# Mutating a minibinder against an acidic helical face of a DUF86 protein

A helix lined with glutamates is an awkward thing to bind. Its carboxylates are well solvated, so a binder has to pay for covering them with salt bridges or hydrogen bonds, while making use of the little hydrophobic surface between them. That was the problem posed by this site on a DUF86 domain-containing protein from Gammaproteobacteria.

Target sequence: MEQEYVLAMQEQLQELSEELAELSELVLFGNISRIAYRATERNLQLLTEACIGIAKQRLKSLGVVLPNDARQTFNKLSALGCDASGIEWNKVIGLRNALVHDYLNIEPEIVLSILRSKQYQSLLDFAQQQLTAES

Starting minibinder, 89 residues: NSSLSSLFFLNRERWRRWFDRISAKVEKVVEKKPSLEEMERFLERFLEFMKEQLSERLGKSPEERKFFEEIVARMEKRFREILEKYRRQ

The predicted pose of the binder on its target:
């Protein structure tokens, strides 16, 4: 994987991690504002898109022909033994699709639950691991 | 969806700290490159990836587009300063 890409993505992941941690603390102290909730949706969308993009770059660095969709991207990464995260990617992709499309209203409690439980951390850990993995 | 959510992430204080951190890390990487040509290639490719990420991060409102252009211009200026520093060495 190109060093320029790795550095750029590591900076993006650091900013996402910091903002999601701040939002997670706000939820622990009570209900978050409507603006903070929208920031959470946007950060989760960006994080899931980052995971997809990093997975594609990992396959490219391994010399693999890239599949046309995100589900097949993660399936191929797993088949190569390159994904030990245990993440249910079909659920993550479903979350990203709901966050991208304005007309697909996501249940707010799903988003808030992700913050309270810090479930977003597994996505951050996957992304960082892929960026540092040797090919 | 909300373009305003991106502005909380990139508010002025947070943006300034982010920019300073990135500039410092990028310079530490490029100072180890074996040639000015490799420094320039790294900075150009890094900027391309940063532009893509910023474009995804920011919404499409006029305010966010103006902010994107401002950040990109400042990165380009900083990268030219880095290259000039090492051209003299």
């Amino acid at each position: 994987m190109e060093q320029e890409y790795v550095l750029a993505m590591q900076e993006q992941l650091q900013e996402l991690s910091e903002e999601l941690a701040e939002l997670s603390e706000l939820v622990l102290f009570g209900n978050i504002s409507r603006i903070a909730y929208r920031a959470t949706e946007r950060n989760l969308q960006l994080l899931t898109e980052a995971c997809i993009g990093i997975a594609k770059q990992r396959l490219k660095s391994l010399g693999v022909v890239l599949p046309n969709d995100a589900r097949q991207t993660f399936n191929k990464l797993s088949a190569l033994g390159c994904d030990a995260s245990g993440i249910e990617w079909n659920k993550v992709i479903g979350l990203r699709n709901a966050l991208v499309h304005d007309y697909l209203n996501i249940e707010p409690e799903i988003v808030l639950s992700i913050l309270r439980s810090k479930q977003y951390q597994s996505l951050l850990d996957f992304a960082q691991q892929q960026l540092t993995a040797e090919s | 969806n909300s373009s305003l959510s991106s502005l909380f992430f990139l508010n002025r204080e947070r943006w300034r700290r982010w920019f300073d951190r990135i500039s410092a890390k990028v310079e530490k990487v490029v100072e180890k490159k074996p040639s000015l040509e490799e420094m320039e290639r790294f900075l150009e490719r890094f900027l391309e990836f940063m532009k893509e990420q910023l474009s995804e991060r920011l919404g499409k409102s006029p305010e966010e587009r103006k902010f994107f252009e401002e950040i990109v211009a400042r990165m380009e200026k900083r990268f030219r300063e880095i290259l000039e520093k090492y051209r003299r060495q």

Every structure and every verdict on binding here came from prediction, not measurement.

In the starting model, the binder's helix 2 faced the glutamates, helix 3 covered target L7 and A8, and helix 1 reached target E19 and R38. A script chose the mutations, building each candidate on the running best. Below, target residues are always labelled as such, and all others belong to the binder.

## N1H and F46Q

The first candidate, N1H with F46Q, came out far behind the starting design in the prediction. N1, at the chain's tip, had no stable partner, whereas F46 in helix 3 lay against target L7 and A8. The mutant could not be placed reliably. A polar amide on that hydrophobic patch was the likelier cause, though neither mutation was tested alone.

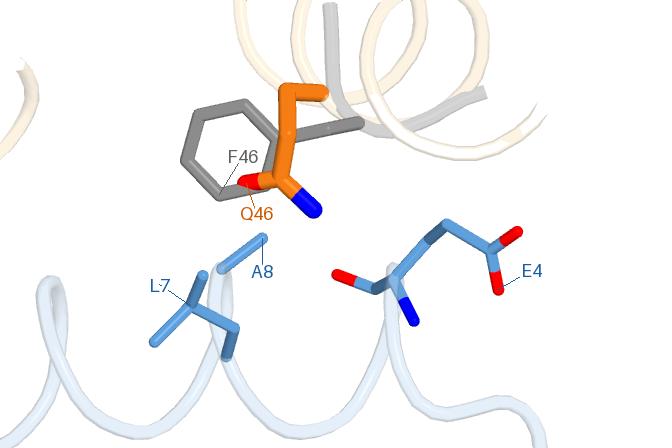
F46Q overlaid on the earlier pose, with the old side chain gray, the new one orange, and target E4, L7 and A8 blue. Throughout, dashed lines are the polar contacts of just the one model drawn; the discussion ignores those that don't recur across predictions.

## K25A and R57E

With K25A and R57E, binding was predicted to be much weaker. K25 in helix 2 had formed a salt bridge with target E11 and a hydrogen bond to target Q14, while R57 in helix 3 only grazed the surface around target E15. No dependable binding mode remained, plausibly because the pair removed two positive charges and added a negative one opposite an acidic face.

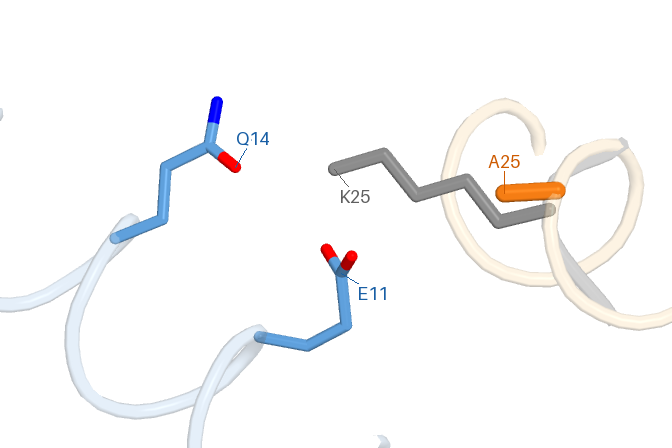
K25A overlaid on the earlier pose, beside target E11 and Q14.

## F49W and M50E

Pairing F49W with M50E left the candidate far behind in the prediction. In helix 3, F49 had rested on target E4 and Y5, and M50 on target A8. The new complex was uncertain. Either a bulkier ring or a carboxylate against alanine's methyl group could have spoiled the fit.

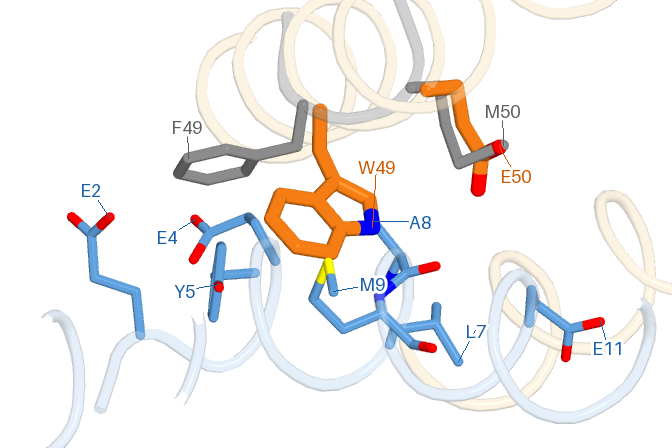
F49W and M50E on the earlier pose, with target residues including E4, Y5 and A8.

## R14N

R14N alone was predicted to bind much more weakly. From helix 2, R14 had made salt bridges with target E15, E18 and E22. Asparagine has neither the charge nor the reach for that job, which probably explained why the model found no convincing placement.

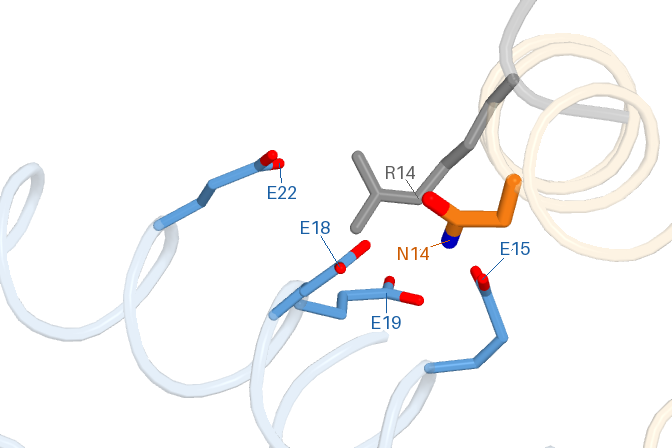
R14N on the earlier pose, facing target E15, E18, E19 and E22.

## S5Q and F9K

The helix 1 pair S5Q and F9K fell far behind in the prediction. S5 had touched target R38, and F9 had leaned on target E19. Lysine near a glutamate looks attractive on paper, but no trustworthy pose emerged. The ring's packing may have been worth more than an added charge, or glutamine may have crowded position 5.

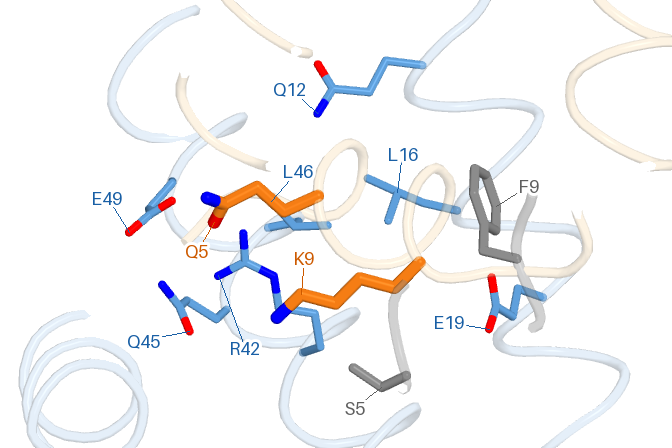
F9K and S5Q on the earlier pose, with target residues including L16, E19 and R42.

## M50I and Q53S

Predicted binding dropped sharply with M50I and Q53S. Both original helix 3 residues had contacted target A8, and Q53 also hydrogen-bonded to its backbone and touched target Q12. The mutant's position was unresolved. Serine may have been too short for that bond, and branched isoleucine less adaptable than methionine.

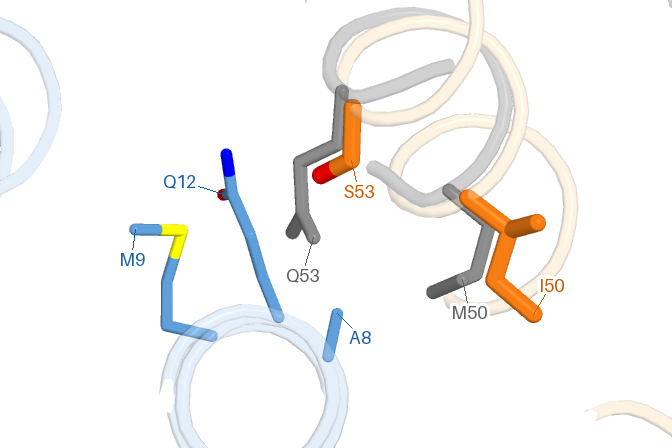
Q53S and M50I on the earlier pose, near target A8, M9 and Q12.

## S2T and S6P

The candidate carrying S2T and S6P came out far behind in the prediction. Neither serine had a lasting target contact, so contacts did not explain the loss of a reliable pose. Proline, which lacks a backbone NH, may have distorted helix 1.

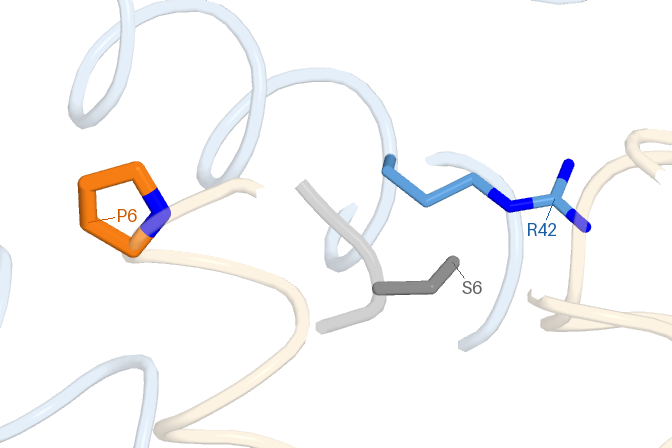
S6P on the earlier pose, with target R42.

## S5A and F9A

Together, S5A and F9A were predicted to weaken binding greatly. The original residues had met target R38 and E19, respectively, and the alanine version had no well-defined placement. Alanine favors helices, so lost interactions seemed a likelier cause than a destabilized helix 1.

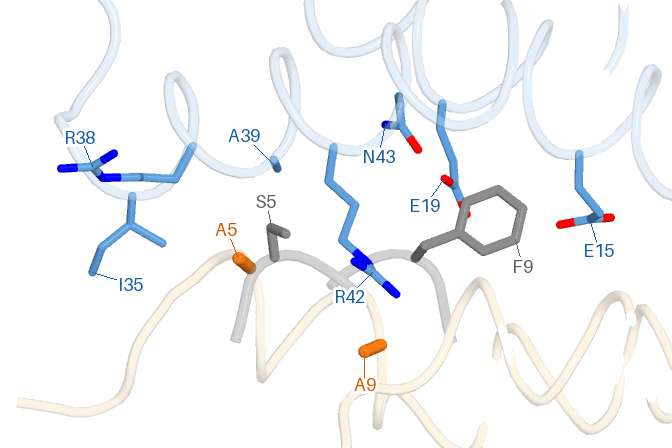
S5A and F9A, with target residues including E19, R38 and R42.

## F9W and R41E

F9W plus R41E also finished far behind in the prediction. F9 had sat against target E19, while R41 in helix 3 had no regular partner. With the mutant's pose in doubt, an oversized ring and a less favorable overall charge both remained possible explanations.

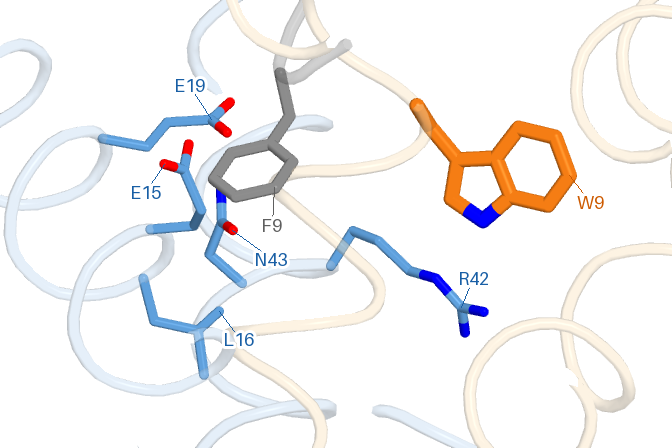
F9W on the earlier pose, with target residues including L16, E19 and N43.

## F8L and R45K

The combination of F8L and R45K was predicted to bind far more weakly. F8 in helix 1 had only brushed target E19 and I35. R45 in helix 3 had paired with target E2 and lain along target E4. Both swaps were conservative, yet no clear binding mode survived, suggesting that shape mattered at one position or both.

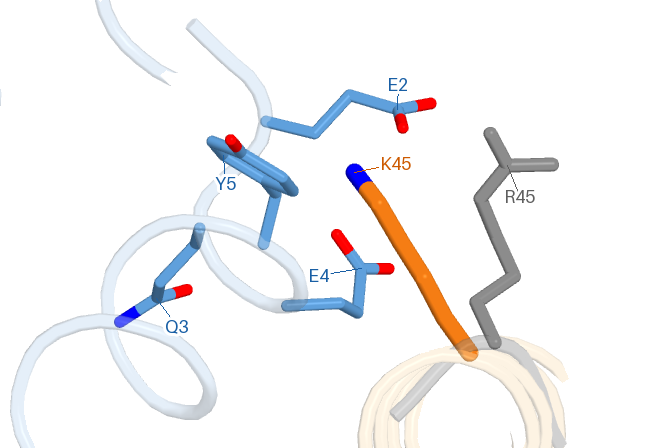
R45K on the earlier pose, beside target E2, Q3, E4 and Y5.

## F42R and F46K

Introducing F42R and F46K put the design far behind in the prediction. F42 had covered target Q3, E4 and L7, and F46 target L7 and A8. The mutant could not be positioned with any certainty. Extra positive charge apparently could not replace the rings over this hydrophobic patch, even on an acidic target.

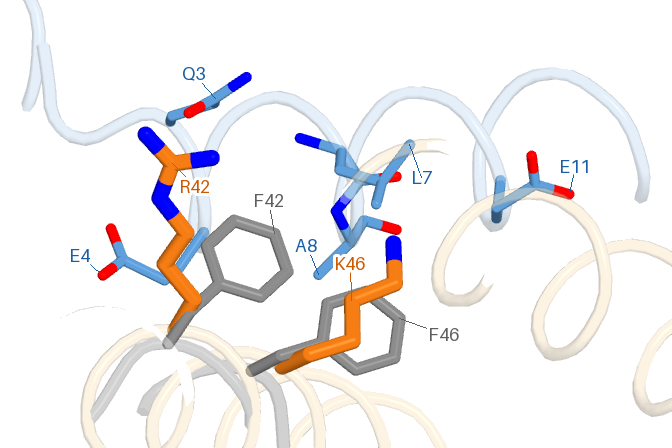
F46K and F42R on the earlier pose, with target residues including E4, L7 and A8.

## R21A and E56A

R21A with E56A gave much weaker predicted binding. R21 in helix 2 had formed salt bridges with target E11 and E15, and E56 in helix 3 had a backbone hydrogen bond with target R42. The new pose was unreliable. Losing the arginine was the more obvious suspect, although the pair did not isolate it.

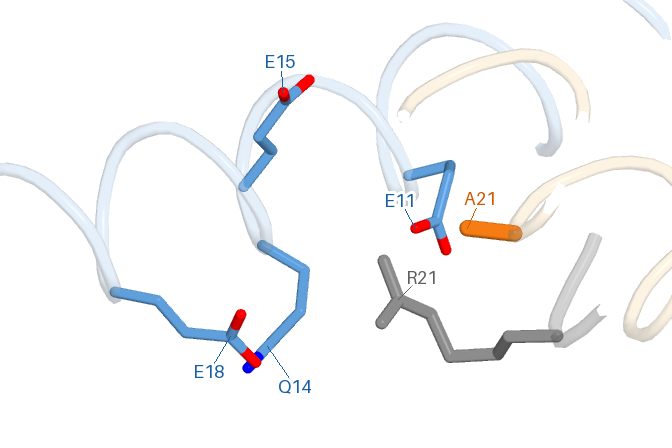
R21A, with target E11, Q14, E15 and E18.

## F9A

On its own, F9A came out far behind in the prediction. Removing the ring that had lain against target E19 was enough to leave the complex undefined. This loss could therefore have accounted for the earlier S5A and F9A result without any contribution from position 5.

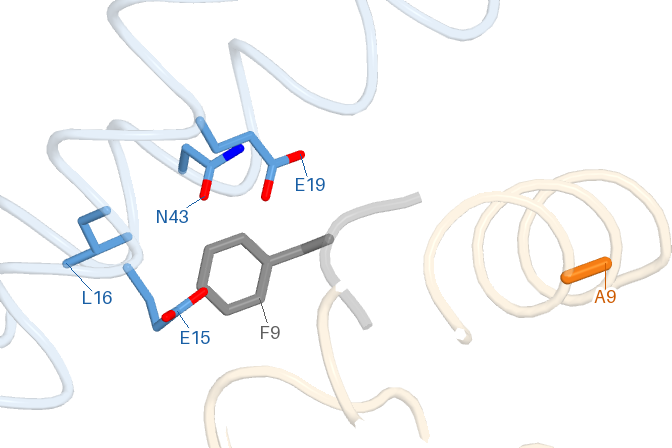
F9A on the earlier pose, near target E15, L16, E19 and N43.

## R45W

The single mutation R45W was predicted to bind much more weakly. Tryptophan could not reproduce the salt bridge to target E2, and no credible pose was found. Since the lysine-containing candidate had also lost ground, arginine's reach and guanidinium geometry may have mattered along with its charge. The starting design was still the running best.

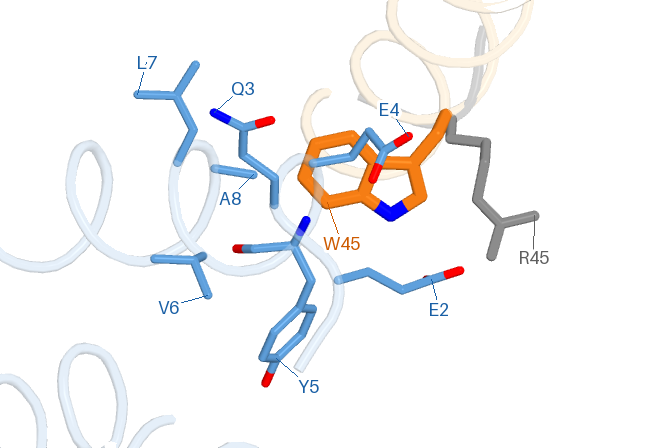
R45W on the earlier pose, with target residues including E2 and E4.

## W18N and I22V

W18N and I22V, both in helix 2, came out ahead in the prediction and were carried forward. W18 had rested on target E15, whereas N18 touched and hydrogen-bonded to target E11. V22 kept isoleucine's contact with target E11, although K25 lost its packing there. A small hydrogen-bond donor plausibly suited the glutamates better than a large indole, but the credit belonged to the pair.

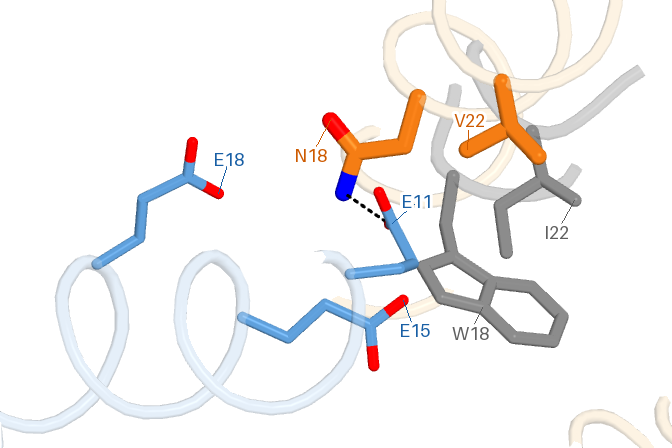
W18N and I22V, with target E11, E15 and E18.

## K33N and R57V

Adding K33N and R57V to the new running best made predicted binding far weaker. K33, in a loop, had hydrogen-bonded to target Q3. R57 by now formed a salt bridge with target E19 and lay against target L46. The mutant had no settled pose, perhaps because valine could not supply that bridge, though K33N may have contributed.

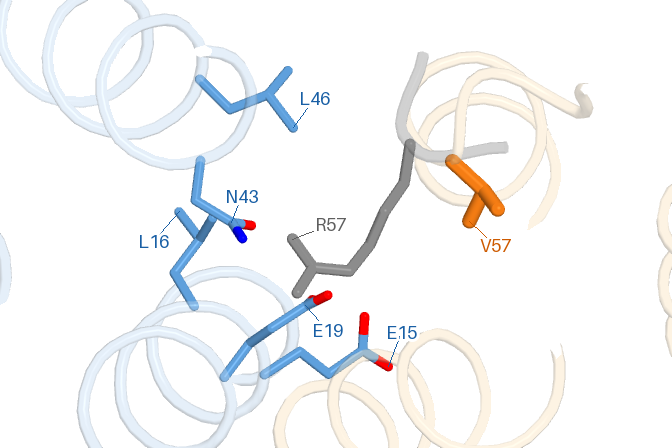
R57V on the earlier pose, with target residues including E15, E19 and L46.

## E56Q

E56Q was predicted to bind more tightly and joined the running best. The backbone hydrogen bond with target R42 was present before and after, so the contacts did not explain the gain. Removing a negative charge near an acidic surface, while keeping the side chain's shape, may have eased repulsion.

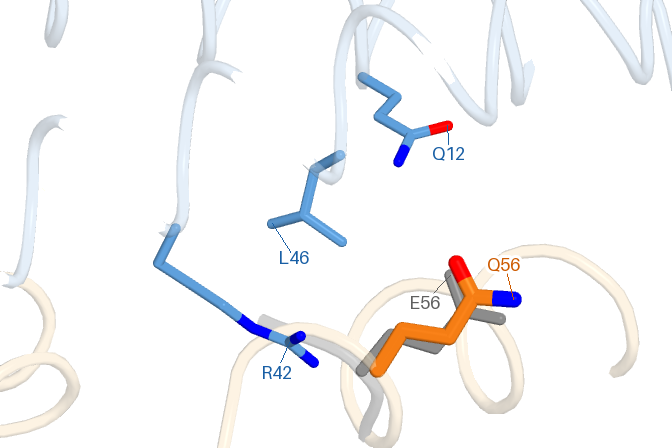
E56Q, with target Q12, R42 and L46.

## V26M and Q53W

The candidate with V26M and Q53W came out behind in the prediction and was not kept. M26 in helix 2 made fuller contact with target L7 than valine had. W53 hydrogen-bonded to target Q12 but gave up glutamine's bond to the backbone of target A8. Elsewhere, R14 gained contact with target E18, while S5, F8 and F9 lost packing against target R38, L23 and E19, respectively. The added bulk may have shifted the binder and loosened helix 1.

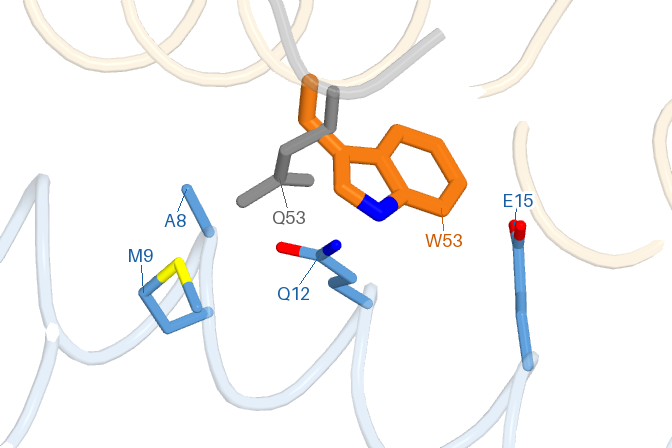
Q53W, with target A8, M9, Q12 and E15.

## F49L and F68K

With F49L and F68K, the design was predicted to bind much more tightly and became the running best. L49 kept the contacts with target E4 and A8 but dropped target Y5. Position 68, in helix 4, had no persistent target contact in either form. In helix 1, L4 gained target I35 and R38, and F9 gained target R42. Meanwhile, K33 and F42 let go of target Q3, and R45 of target E2. A smaller residue at 49 may have let the binder settle toward helix 1, but an indirect effect of F68K could not be excluded.

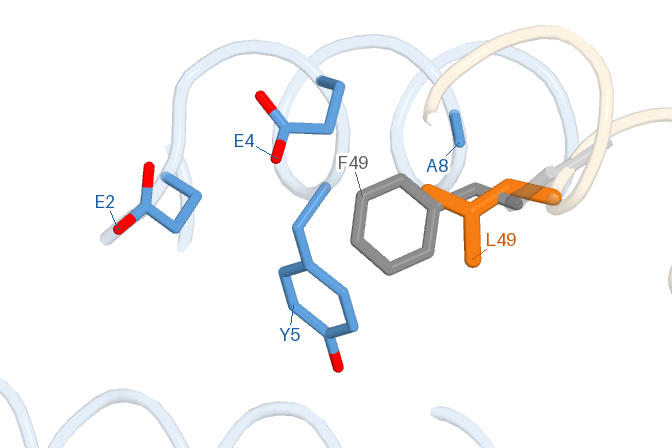
F49L, with target E2, E4, Y5 and A8.

## The design with W18N, I22V, F49L, E56Q and F68K

The overall best carried these five mutations and came out far ahead of the start in the prediction, with a confidently modelled interface.

Final sequence: NSSLSSLFFLNRERWRRNFDRVSAKVEKVVEKKPSLEEMERFLERFLELMKEQLSQRLGKSPEERKFKEEIVARMEKRFREILEKYRRQ

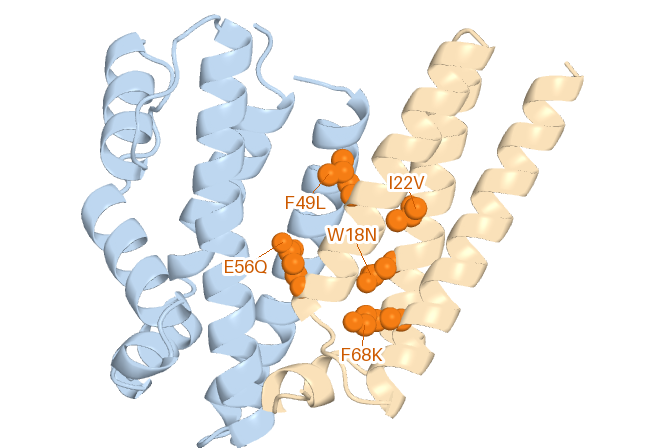
The whole final complex, with the target pale blue, the binder pale orange and side chains that differ from the start as orange spheres.

## What the predictions favored against this target

Along the glutamates, the predictions favored long, positive side chains. In the final model, R14 paired with target E19 and E22, R21 with target E11 and E18, K25 with target E11, R45 with target E4, and R57 with target E15 and E19. Of these, only R14 and R45 were tested singly. Neutral amides complemented them: N18 now hydrogen-bonded to target E15, Q53 to the backbone of target A8, and Q56 to target Q12.

Hydrophobic packing was favored at both ends of the site. F42, F46, L49 and M50 covered the patch around target L7 and A8. At the other end, L4, F8 and F9 covered the surface spanning target E19, L23, I35 and A39, where position 9 appeared to need its phenylalanine.

The predictions argued against removing the salt-bridging arginines, putting polar or charged residues on either hydrophobic patch, and placing proline in helix 1, although much of that evidence came from paired mutations. Extra bulk was also disfavored: every candidate that introduced tryptophan fell behind, while both paired improvements included smaller side chains at the interface.